The target is holo-acyl-carrier-protein synthase from Nitrososphaerota.

Target sequence: MIEKFGIGIDVVSVERFSSKEFFKNTEFYEKIFTQNEINYCTKFKNPYPHFAGKFALKEAVIKALNEKIDLLDIETFHENDKPCVKLKNHKNSFSLSSITHENTVAIAVFLIEFS

Starting antibody Fv, numbered sequentially along each chain: VH: QVQLVQSGAEVKKPGSSVKVSCKASGYTFDDDRTHWVRQAPGQGLEWIGVIVLNTGGAAYNQKFKGRATITADKSTSTAYMELSSLRSEDTAVYYCARDEAEEDDEIQGMGVWGQGTLVTVSS VL: QIQLTQSPSSLSASVGDRVTITCSASSSVDDIYWYQQKPGKAPKAWIYKASTLYSGVPSRFSGSGSGTDYTLTISSLQPEDFATYYCQQEYSYPLTFGGGTKVEIK

Predicted complex (target, then binder):
Amino acid sequence: MIEKFGIGIDVVSVERFSSKEFFKNTEFYEKIFTQNEINYCTKFKNPYPHFAGKFALKEAVIKALNEKIDLLDIETFHENDKPCVKLKNHKNSFSLSSITHENTVAIAVFLIEFS
Amino acid sequence: QVQLVQSGAEVKKPGSSVKVSCKASGYTFDDDRTHWVRQAPGQGLEWIGVIVLNTGGAAYNQKFKGRATITADKSTSTAYMELSSLRSEDTAVYYCARDEAEEDDEIQGMGVWGQGTLVTVSS
Amino acid sequence: QIQLTQSPSSLSASVGDRVTITCSASSSVDDIYWYQQKPGKAPKAWIYKASTLYSGVPSRFSGSGSGTDYTLTISSLQPEDFATYYCQQEYSYPLTFGGGTKVEIK
């Protein structure tokens, strides 16, 4: 049972993103985040905790899979207020995600059952 | 709690430029976004761009690229929009507006508007 | 850029009528904002998150929709409701407004 699962966790400083003001640094964000992820985060007055959360989730995915995956090939989104991940590989695998953030840090966890 | 007060109406000749000011009073947040929106006579609303007052970070509608410049002076809580190479079709009321947000910081839309500044471009 | 198409562009109605205004996006958005504007005045925020009324907005107003198709409904039109209504998206830059719907007295 446990051998069928991958798990990853990551913590990211919000300052990593707040130090690169979005409207002055769009090219930096476009290398890390998909347009849909950018659109989601910029709906908040302070987008940087949300960027940090999505980045932490992408890193958690890489740790859980132990694979070399481009950050732009990991699509993070929300469904019913729950963070979710879309991957080209492992489409038939079940996964769970969670993100939390507060003022200075974001934490994400990713669990996948390999099929 | 925020009021936005804009500079007065202007009459301009084609080819000149105009700079409209938008002064905020009351409490302001560091990450507040100030938008510029225009409305030609009898027409709808058109977004020009946005600035984050505290940082000076700005984005523009591509239609105005090269002609519009949005700036801010955080010491006076004032945003500015400058439009150059004016044409008769730039005749409009120019509004500044601020986003309002819920406790969760999610934007509720442009909740605070300035009174508008009429800019008339004619020979 | 996301285009918002409002329908109708204008309508005439009597006090007490039910009025429905539509806003159609060229691609999926997850929020639509509505503004009310009276002649010679700045727009006022009216509805956000497609369906949530701004403070002070009468309960006869409602909003609904998702994806590409959204509506604003006035259940029983009042004299103060004669105005132009605009939808707006903040999903993606550049921000865009619908063309407006003018609600006029019949």
């Amino acid at each position: 049972m446990i051998e069928k699962f991958g798990i990853g966790i990551d913590v990211v400083s919000v300052e990593r993103f707040s130090s690169k003001e979005f409207f002055k640094n769009t090219e930096f964000y476009e290398k890390i985040f998909t347009q849909n992820e950018i659109n989601y985060c910029t709906k908040f007055k302070n987008p940087y905790p949300h960027f940090a959360g999505k980045f932490a989730l992408k890193e958690a995915v890489i740790k859980a899979l132990n694979e070399k995956i481009d950050l732009l090939d990991i699509e993070t989104f929300h469904e019913n207020d729950k963070p979710c991940v879309k991957l080209k590989n492992h489409k038939n695998s079940f996964s769970l995600s969670s993100i939390t953030h507060e003022n200075t840090v974001a934490i994400a966890v990713f669990l996948i059952e390999f099929s | 709690q925020v009021q936005l007060v804009q500079s007065g109406a202007e009459v301009k000749k084609p080819g000149s430029s105009v700079k409209v000011s938008c002064k905020a009073s009351g409490y302001t947040f560091d990450d507040d976004r100030t938008h510029w929106v225009r409305q030609a006579p009898g027409q709808g609303l058109e977004w020009i761009g946005v600035i984050v007052l505290n940082t000076g970070g700005a984005a523009y509608n591509q239609k105005f690229k090269g002609r519009a410049t949005i700036t801010a002076d955080k010491s006076t809580s004032t945003a500015y929009m400058e439009l150059s190479s004016l044409r008769s079709e730039d005749t409009a009321v120019y509004y500044c507006a601020r986003d309002e947000a819920e406790e969760d910081d999610e934007i509720q839309g442009m909740g605070v508007w300035g009174q508008g500044t009429l800019v008339t471009v004619s020979s | 850029q996301i285009q918002l198409t409002q329908s109708p562009s204008s309508l005439s109605a009597s006090v007490g009528d039910r009025v429905t205004i539509t806003c159609s996006a060229s691609s999926s958005v997850d929020d639509i904002y509505w503004y009310q504007q009276k002649p010679g005045k700045a727009p006022k925020a009216w509805i956000y998150k497609a369906s949530t009324l701004y403070s002070g907005v009468p309960s006869r107003f409602s909003g609904s929709g998702s994806g590409t198709d959204y509506t604003l409904t006035i259940s029983s039109l009042q004299p103060e409701d004669f105005a132009t209504y605009y939808c707006q998206q903040e999903y993606s830059y550049p921000l865009t407004f619908g063309g407006g719907t003018k609600v006029e007295i019949k």

All structures here are computed, and the effects on binding are estimates that no experiment has tested.

## VH D104E

VH Asp104, in CDR-H3, only grazes target Phe44, and glutamate lengthens it by one methylene. The predicted verdict on binding is neutral. Glu104 still makes little contact, which probably explains the indifference, although VH Asp31 loses its hydrogen bond to the backbone of target Asn46. The starting design stays.

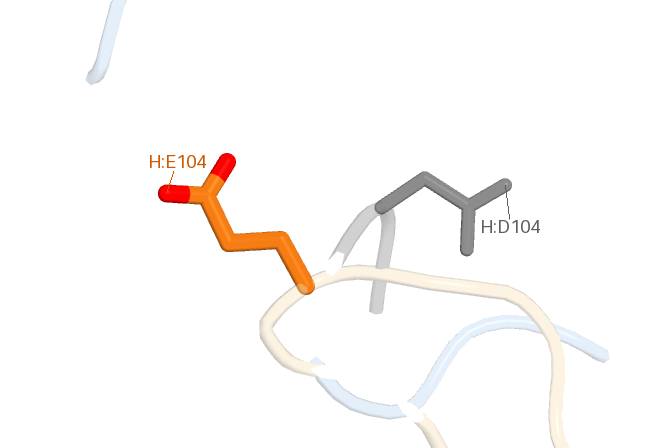
VH D104E, with the old side chain gray and the new one orange; target residues, blue in close-ups, are too distant to appear here. Each close-up shows one of several predicted models, with close polar atoms joined by dashes; the text counts only contacts that most of the models share.

## VH D104T

Threonine removes the charge from the same aspartate at the fringe of target Phe44. Predicted affinity stands level with that of the starting design, which is retained. The glancing contact persists, and the same VH Asp31 hydrogen bond is lost, so neither that bond nor the charge at 104 seems essential.

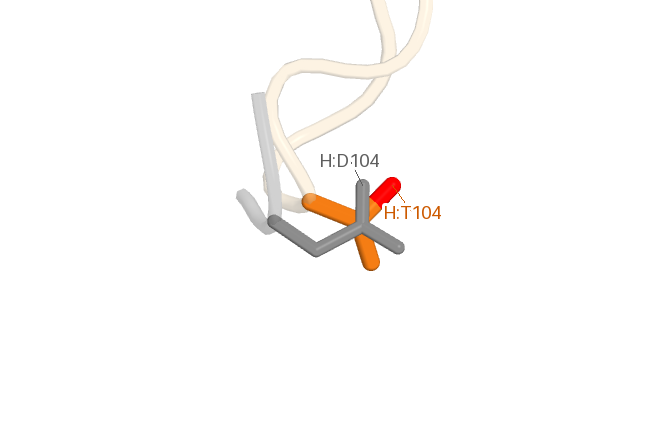
VH D104T, with no target residue near enough to draw.

## VH T55P

VH Thr55, in CDR-H2, rests against target Glu21 and hydrogen-bonds through its backbone to target Lys24. T55P is a large loss for predicted binding and is dropped. No reliable complex emerges, so the new contacts are unknown. Proline lacks an amide hydrogen and restricts the backbone, which may distort this loop.

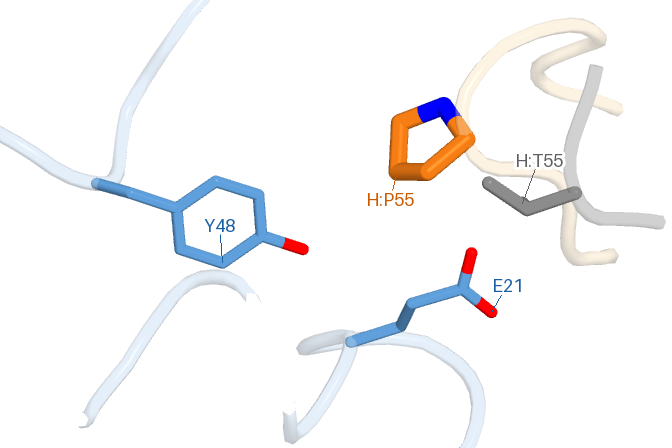
VH T55P beside target Glu21 and Tyr48.

## VH R33I

VH Arg33, in CDR-H1, hydrogen-bonds to the backbone of target Thr42 and Phe44, where a helix runs into a loop. With isoleucine in its place, modeled engagement of the target wanes sharply. The binding mode is uncertain, but a hydrocarbon side chain cannot donate hydrogen bonds to backbone carbonyls, and that is the likely cost.

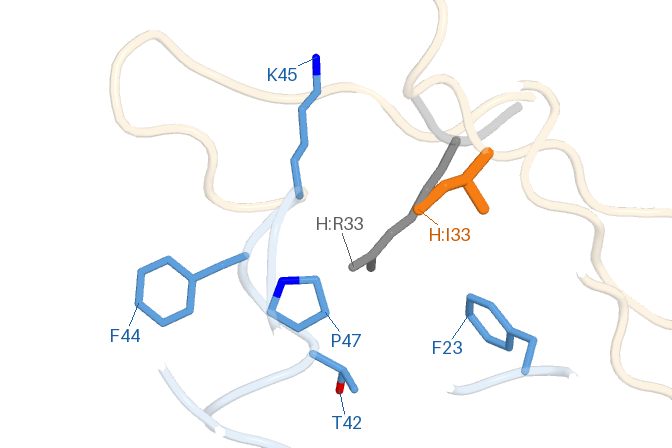
VH R33I with target Phe23, Thr42, Phe44, Lys45 and Pro47.

## VH R33L

Leucine now replaces the arginine that holds the target backbone at Thr42 and Phe44. The computed effect on binding is strongly negative, and the antibody again cannot be placed reliably. Leucine lacks isoleucine's beta branch, so the missing guanidinium is a better explanation than branching.

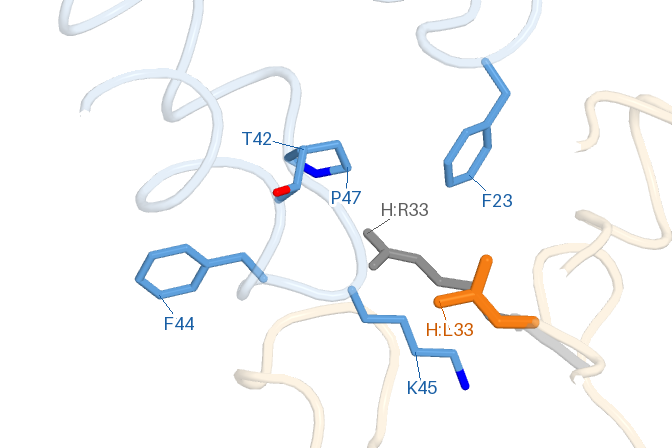
VH R33L with target Phe23, Thr42, Phe44, Lys45 and Pro47.

## VH G57A

VH Gly57, in CDR-H2, brushes target Glu21, Phe23 and Lys24, and alanine adds a methyl group there. The verdict is a large predicted loss against the starting design. Without a trustworthy complex the cause is a guess: there may be no room for a side chain, or the loop may need backbone angles that favor glycine.

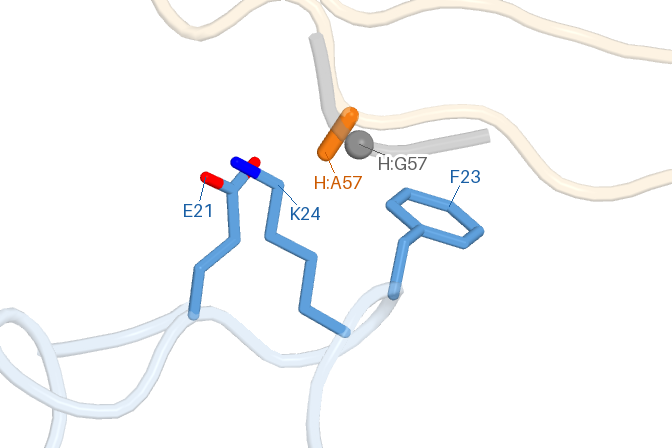
VH G57A near target Glu21, Phe23 and Lys24.

## VH T55E

This substitution puts an acid where VH Thr55 meets target Glu21 and Lys24. Expected affinity is about that of the starting design, which remains the best so far.

Glu55 lies against target Glu21 and Tyr48 and hydrogen-bonds to the tyrosine, but brings its negative charge close to that of Glu21. The bond to Lys24 goes, as do the contacts of VH Asp31 with target Lys45 and Asn46. Gains and losses plausibly cancel.

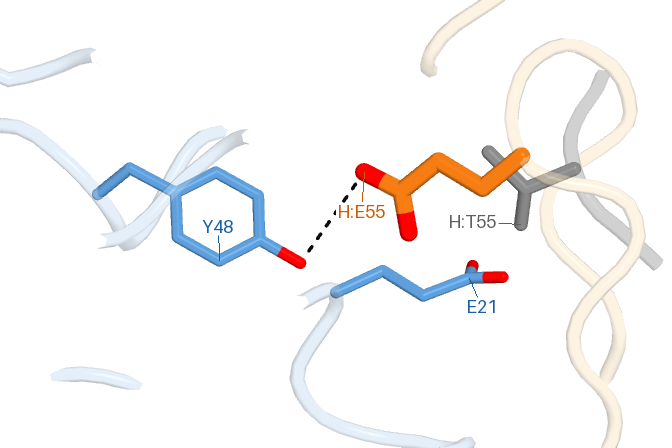
VH T55E beside target Glu21 and Tyr48.

## VH R33E

Glutamate reverses the charge of VH Arg33, the partner of the target's Thr42 and Phe44 backbone. R33E is a heavy loss for modeled binding and leaves no dependable structure to inspect. A carboxylate accepts hydrogen bonds, so it is presumably a poor match for carbonyl oxygens that need a donor.

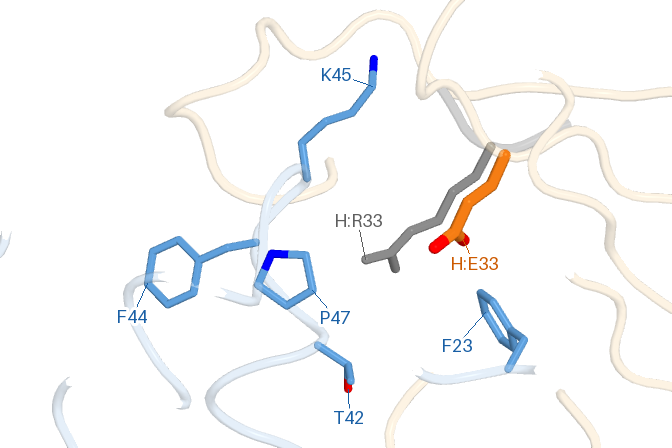
VH R33E with target Phe23, Thr42, Phe44, Lys45 and Pro47.

## VH D32Y

VH Asp32, in CDR-H1, forms a salt bridge with target Lys45. Predicted engagement by the D32Y variant falls steeply, and its position on the target is unresolved. Tyrosine removes the charge and adds a bulky ring, either of which could be responsible. Asp32 is kept.

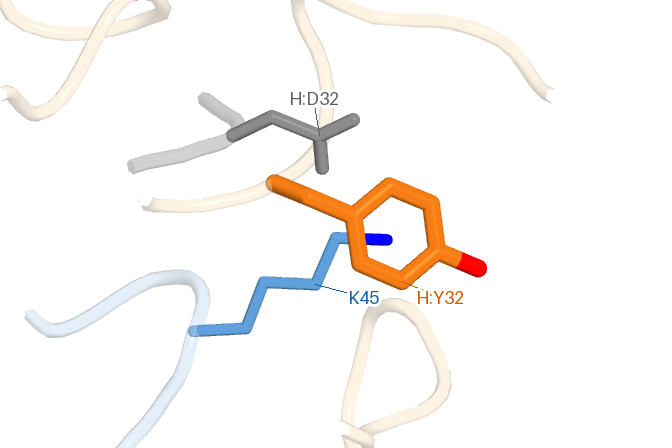
VH D32Y beside target Lys45.

## VH R33Y

Tyrosine offers a ring and a hydroxyl in place of the arginine bonded to target Thr42 and Phe44. Its predicted effect on binding is severely negative, with no credible bound arrangement. One hydroxyl on a rigid ring apparently cannot reproduce arginine's reach, charge and multiple donors, a combination that isoleucine, leucine and glutamate also lack.

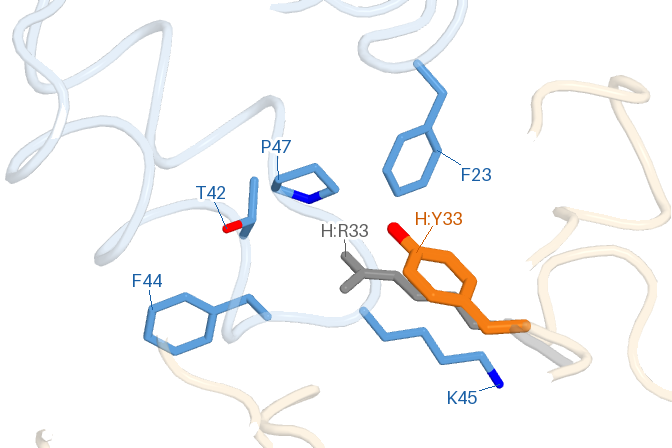
VH R33Y with target Phe23, Thr42, Phe44, Lys45 and Pro47.

## VH L53T

VH Leu53, in CDR-H2, has no consistent contact with the target, and threonine makes it smaller and more polar. The computed verdict is a gain in binding, and L53T is carried forward.

Thr53 makes no steady contact either. Nearby in the interface, VH Asp31 gains a salt bridge with target Lys45 and gives up its hydrogen bond to the Asn46 backbone. An indirect adjustment of CDR-H1 is possible, but the contacts at 53 itself do not explain the result.

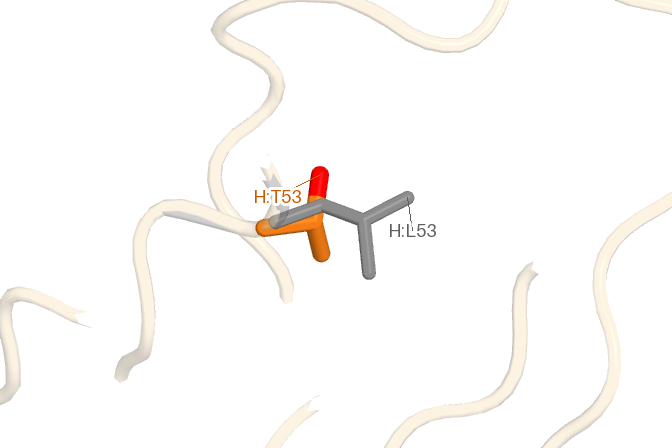
VH L53T, with no target residue near enough to draw.

## VH D105E

VH Asp105, in CDR-H3, leans on target Lys45, pairs with it backbone to backbone, and also hydrogen-bonds to the main chain of Lys45 and Asn46. Modeled affinity after D105E stands level with that of the L53T design, so the substitution is not kept.

Glu105 retains only the backbone pairing, and VH Asp31 no longer packs against Lys45. That this costs so little suggests the main chain matters more than the exact side-chain fit at 105.

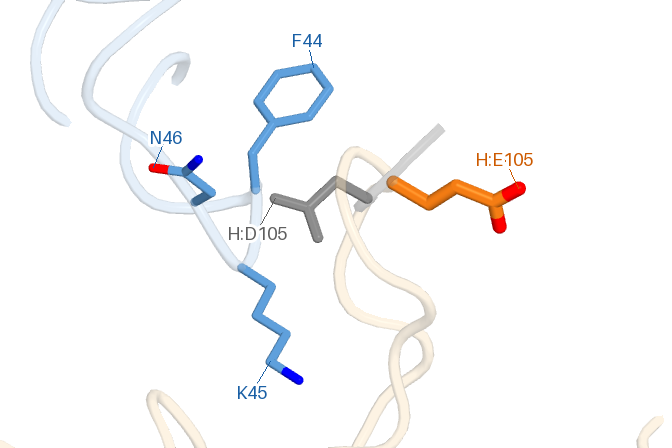
VH D105E with target Phe44, Lys45 and Asn46.

## VL S92A

VL Ser92, in CDR-L3, just reaches target Asn39, and alanine removes its hydroxyl. S92A is predicted to be neutral for binding, leaving the best design so far unchanged. Ala92 makes the same faint contact, so the hydroxyl seems to contribute little.

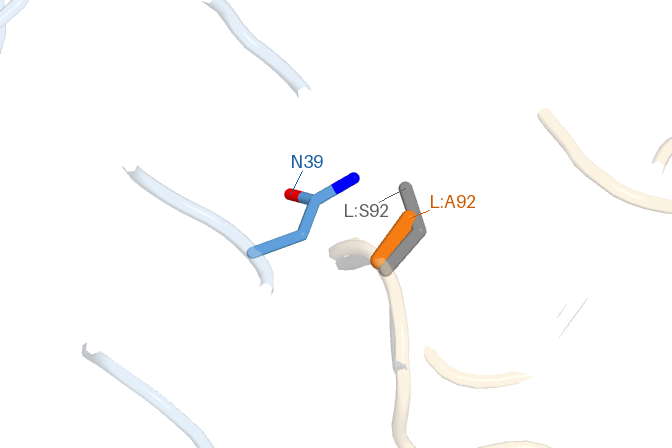
VL S92A beside target Asn39.

## VH G57V

Valine puts a branched side chain where VH Gly57 skims target Glu21, Phe23 and Lys24. Computed engagement is far weaker than for the L53T design, and no convincing complex forms. As with alanine, crowding or a backbone that needs glycine would account for it.

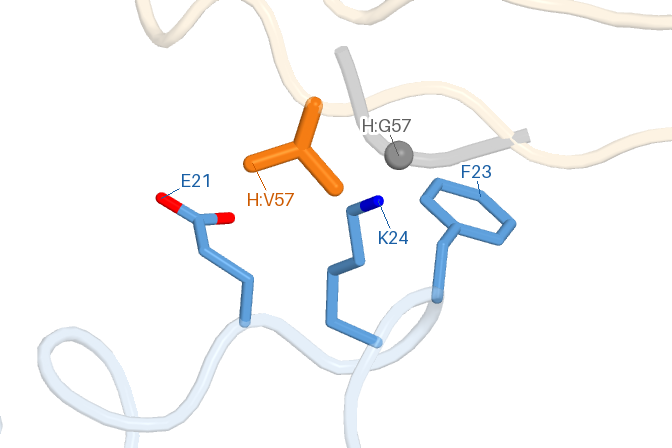
VH G57V near target Glu21, Phe23 and Lys24.

## VL S92Q

Glutamine brings a longer, amide-tipped side chain to the serine that scarcely meets target Asn39. The predicted effect on binding is positive, and S92Q joins VH L53T in the best design so far.

Gln92 lies against target Gln35 and Asn39, about a helical turn apart, and hydrogen-bonds to Asn39. It probably spans a gap that serine and alanine are too short to fill, with an amide well suited to this polar surface.

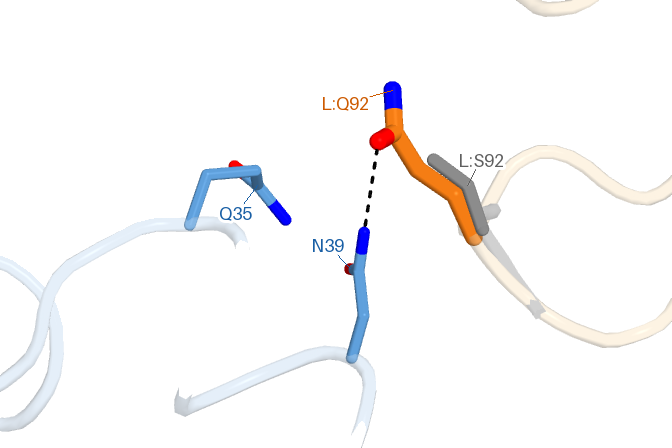
VL S92Q with target Gln35 and Asn39.

## VH D104N

Asparagine keeps the shape of VH Asp104, still at the edge of target Phe44, but removes its charge. The modeled verdict on binding is neutral, and D104N is not adopted. Asn104 remains peripheral, while VH Asp105 loses its packing against target Asn46. Like glutamate and threonine, it suggests that the target asks little of this side chain.

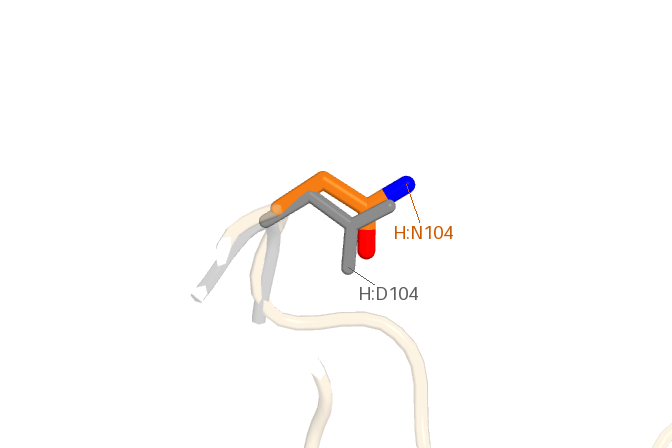
VH D104N, with no target residue near enough to draw.

## The resulting design

The best design overall carries VH L53T/VL S92Q. It is predicted to bind better than the start, and its interface is modeled with confidence.

Its sequence: VH: QVQLVQSGAEVKKPGSSVKVSCKASGYTFDDDRTHWVRQAPGQGLEWIGVIVTNTGGAAYNQKFKGRATITADKSTSTAYMELSSLRSEDTAVYYCARDEAEEDDEIQGMGVWGQGTLVTVSS VL: QIQLTQSPSSLSASVGDRVTITCSASSSVDDIYWYQQKPGKAPKAWIYKASTLYSGVPSRFSGSGSGTDYTLTISSLQPEDFATYYCQQEYQYPLTFGGGTKVEIK

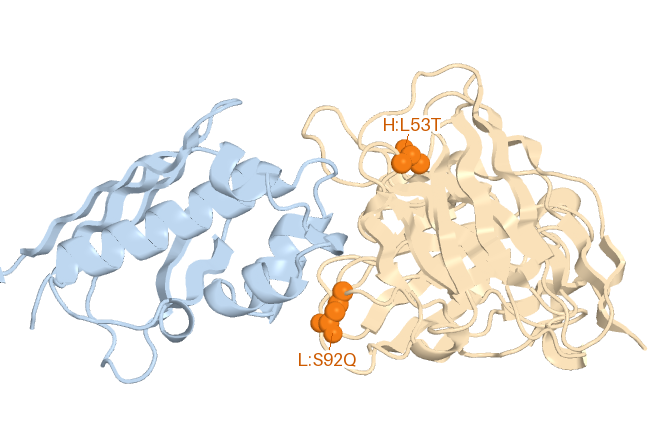
The whole final complex, with the target pale blue, the antibody pale orange, and the side chains of VH L53T/VL S92Q as orange spheres.

The predictions favor a binder that grips the target from Thr42 to Asn46 by both backbone and side chains. VH Arg33 supplies hydrogen-bond donors to the backbone, while VH Asp105 and Ile107 pair their main chains with target Lys45 and Lys43. Acids meet those lysines: VH Asp32 at Lys45, and VH Glu106 and VL Asp30 at Lys43.

Target Phe23 sits among nonpolar and aromatic side chains, namely VH Val50, Val52 and Ala59 and VL Tyr93, though none of these is varied here. The helix bearing target Gln35 and Asn39 favors the polar reach of glutamine at VL 92. Threonine is preferred to leucine at VH 53, apparently indirectly.

The models argue against replacing VH Arg33 with aliphatic, aromatic or acidic residues, adding a side chain at VH Gly57, or placing tyrosine at VH 32 or proline at VH 55. The polar substitutions tried at VH 104, and glutamate at VH 55 or 105, are tolerated but bring no predicted gain.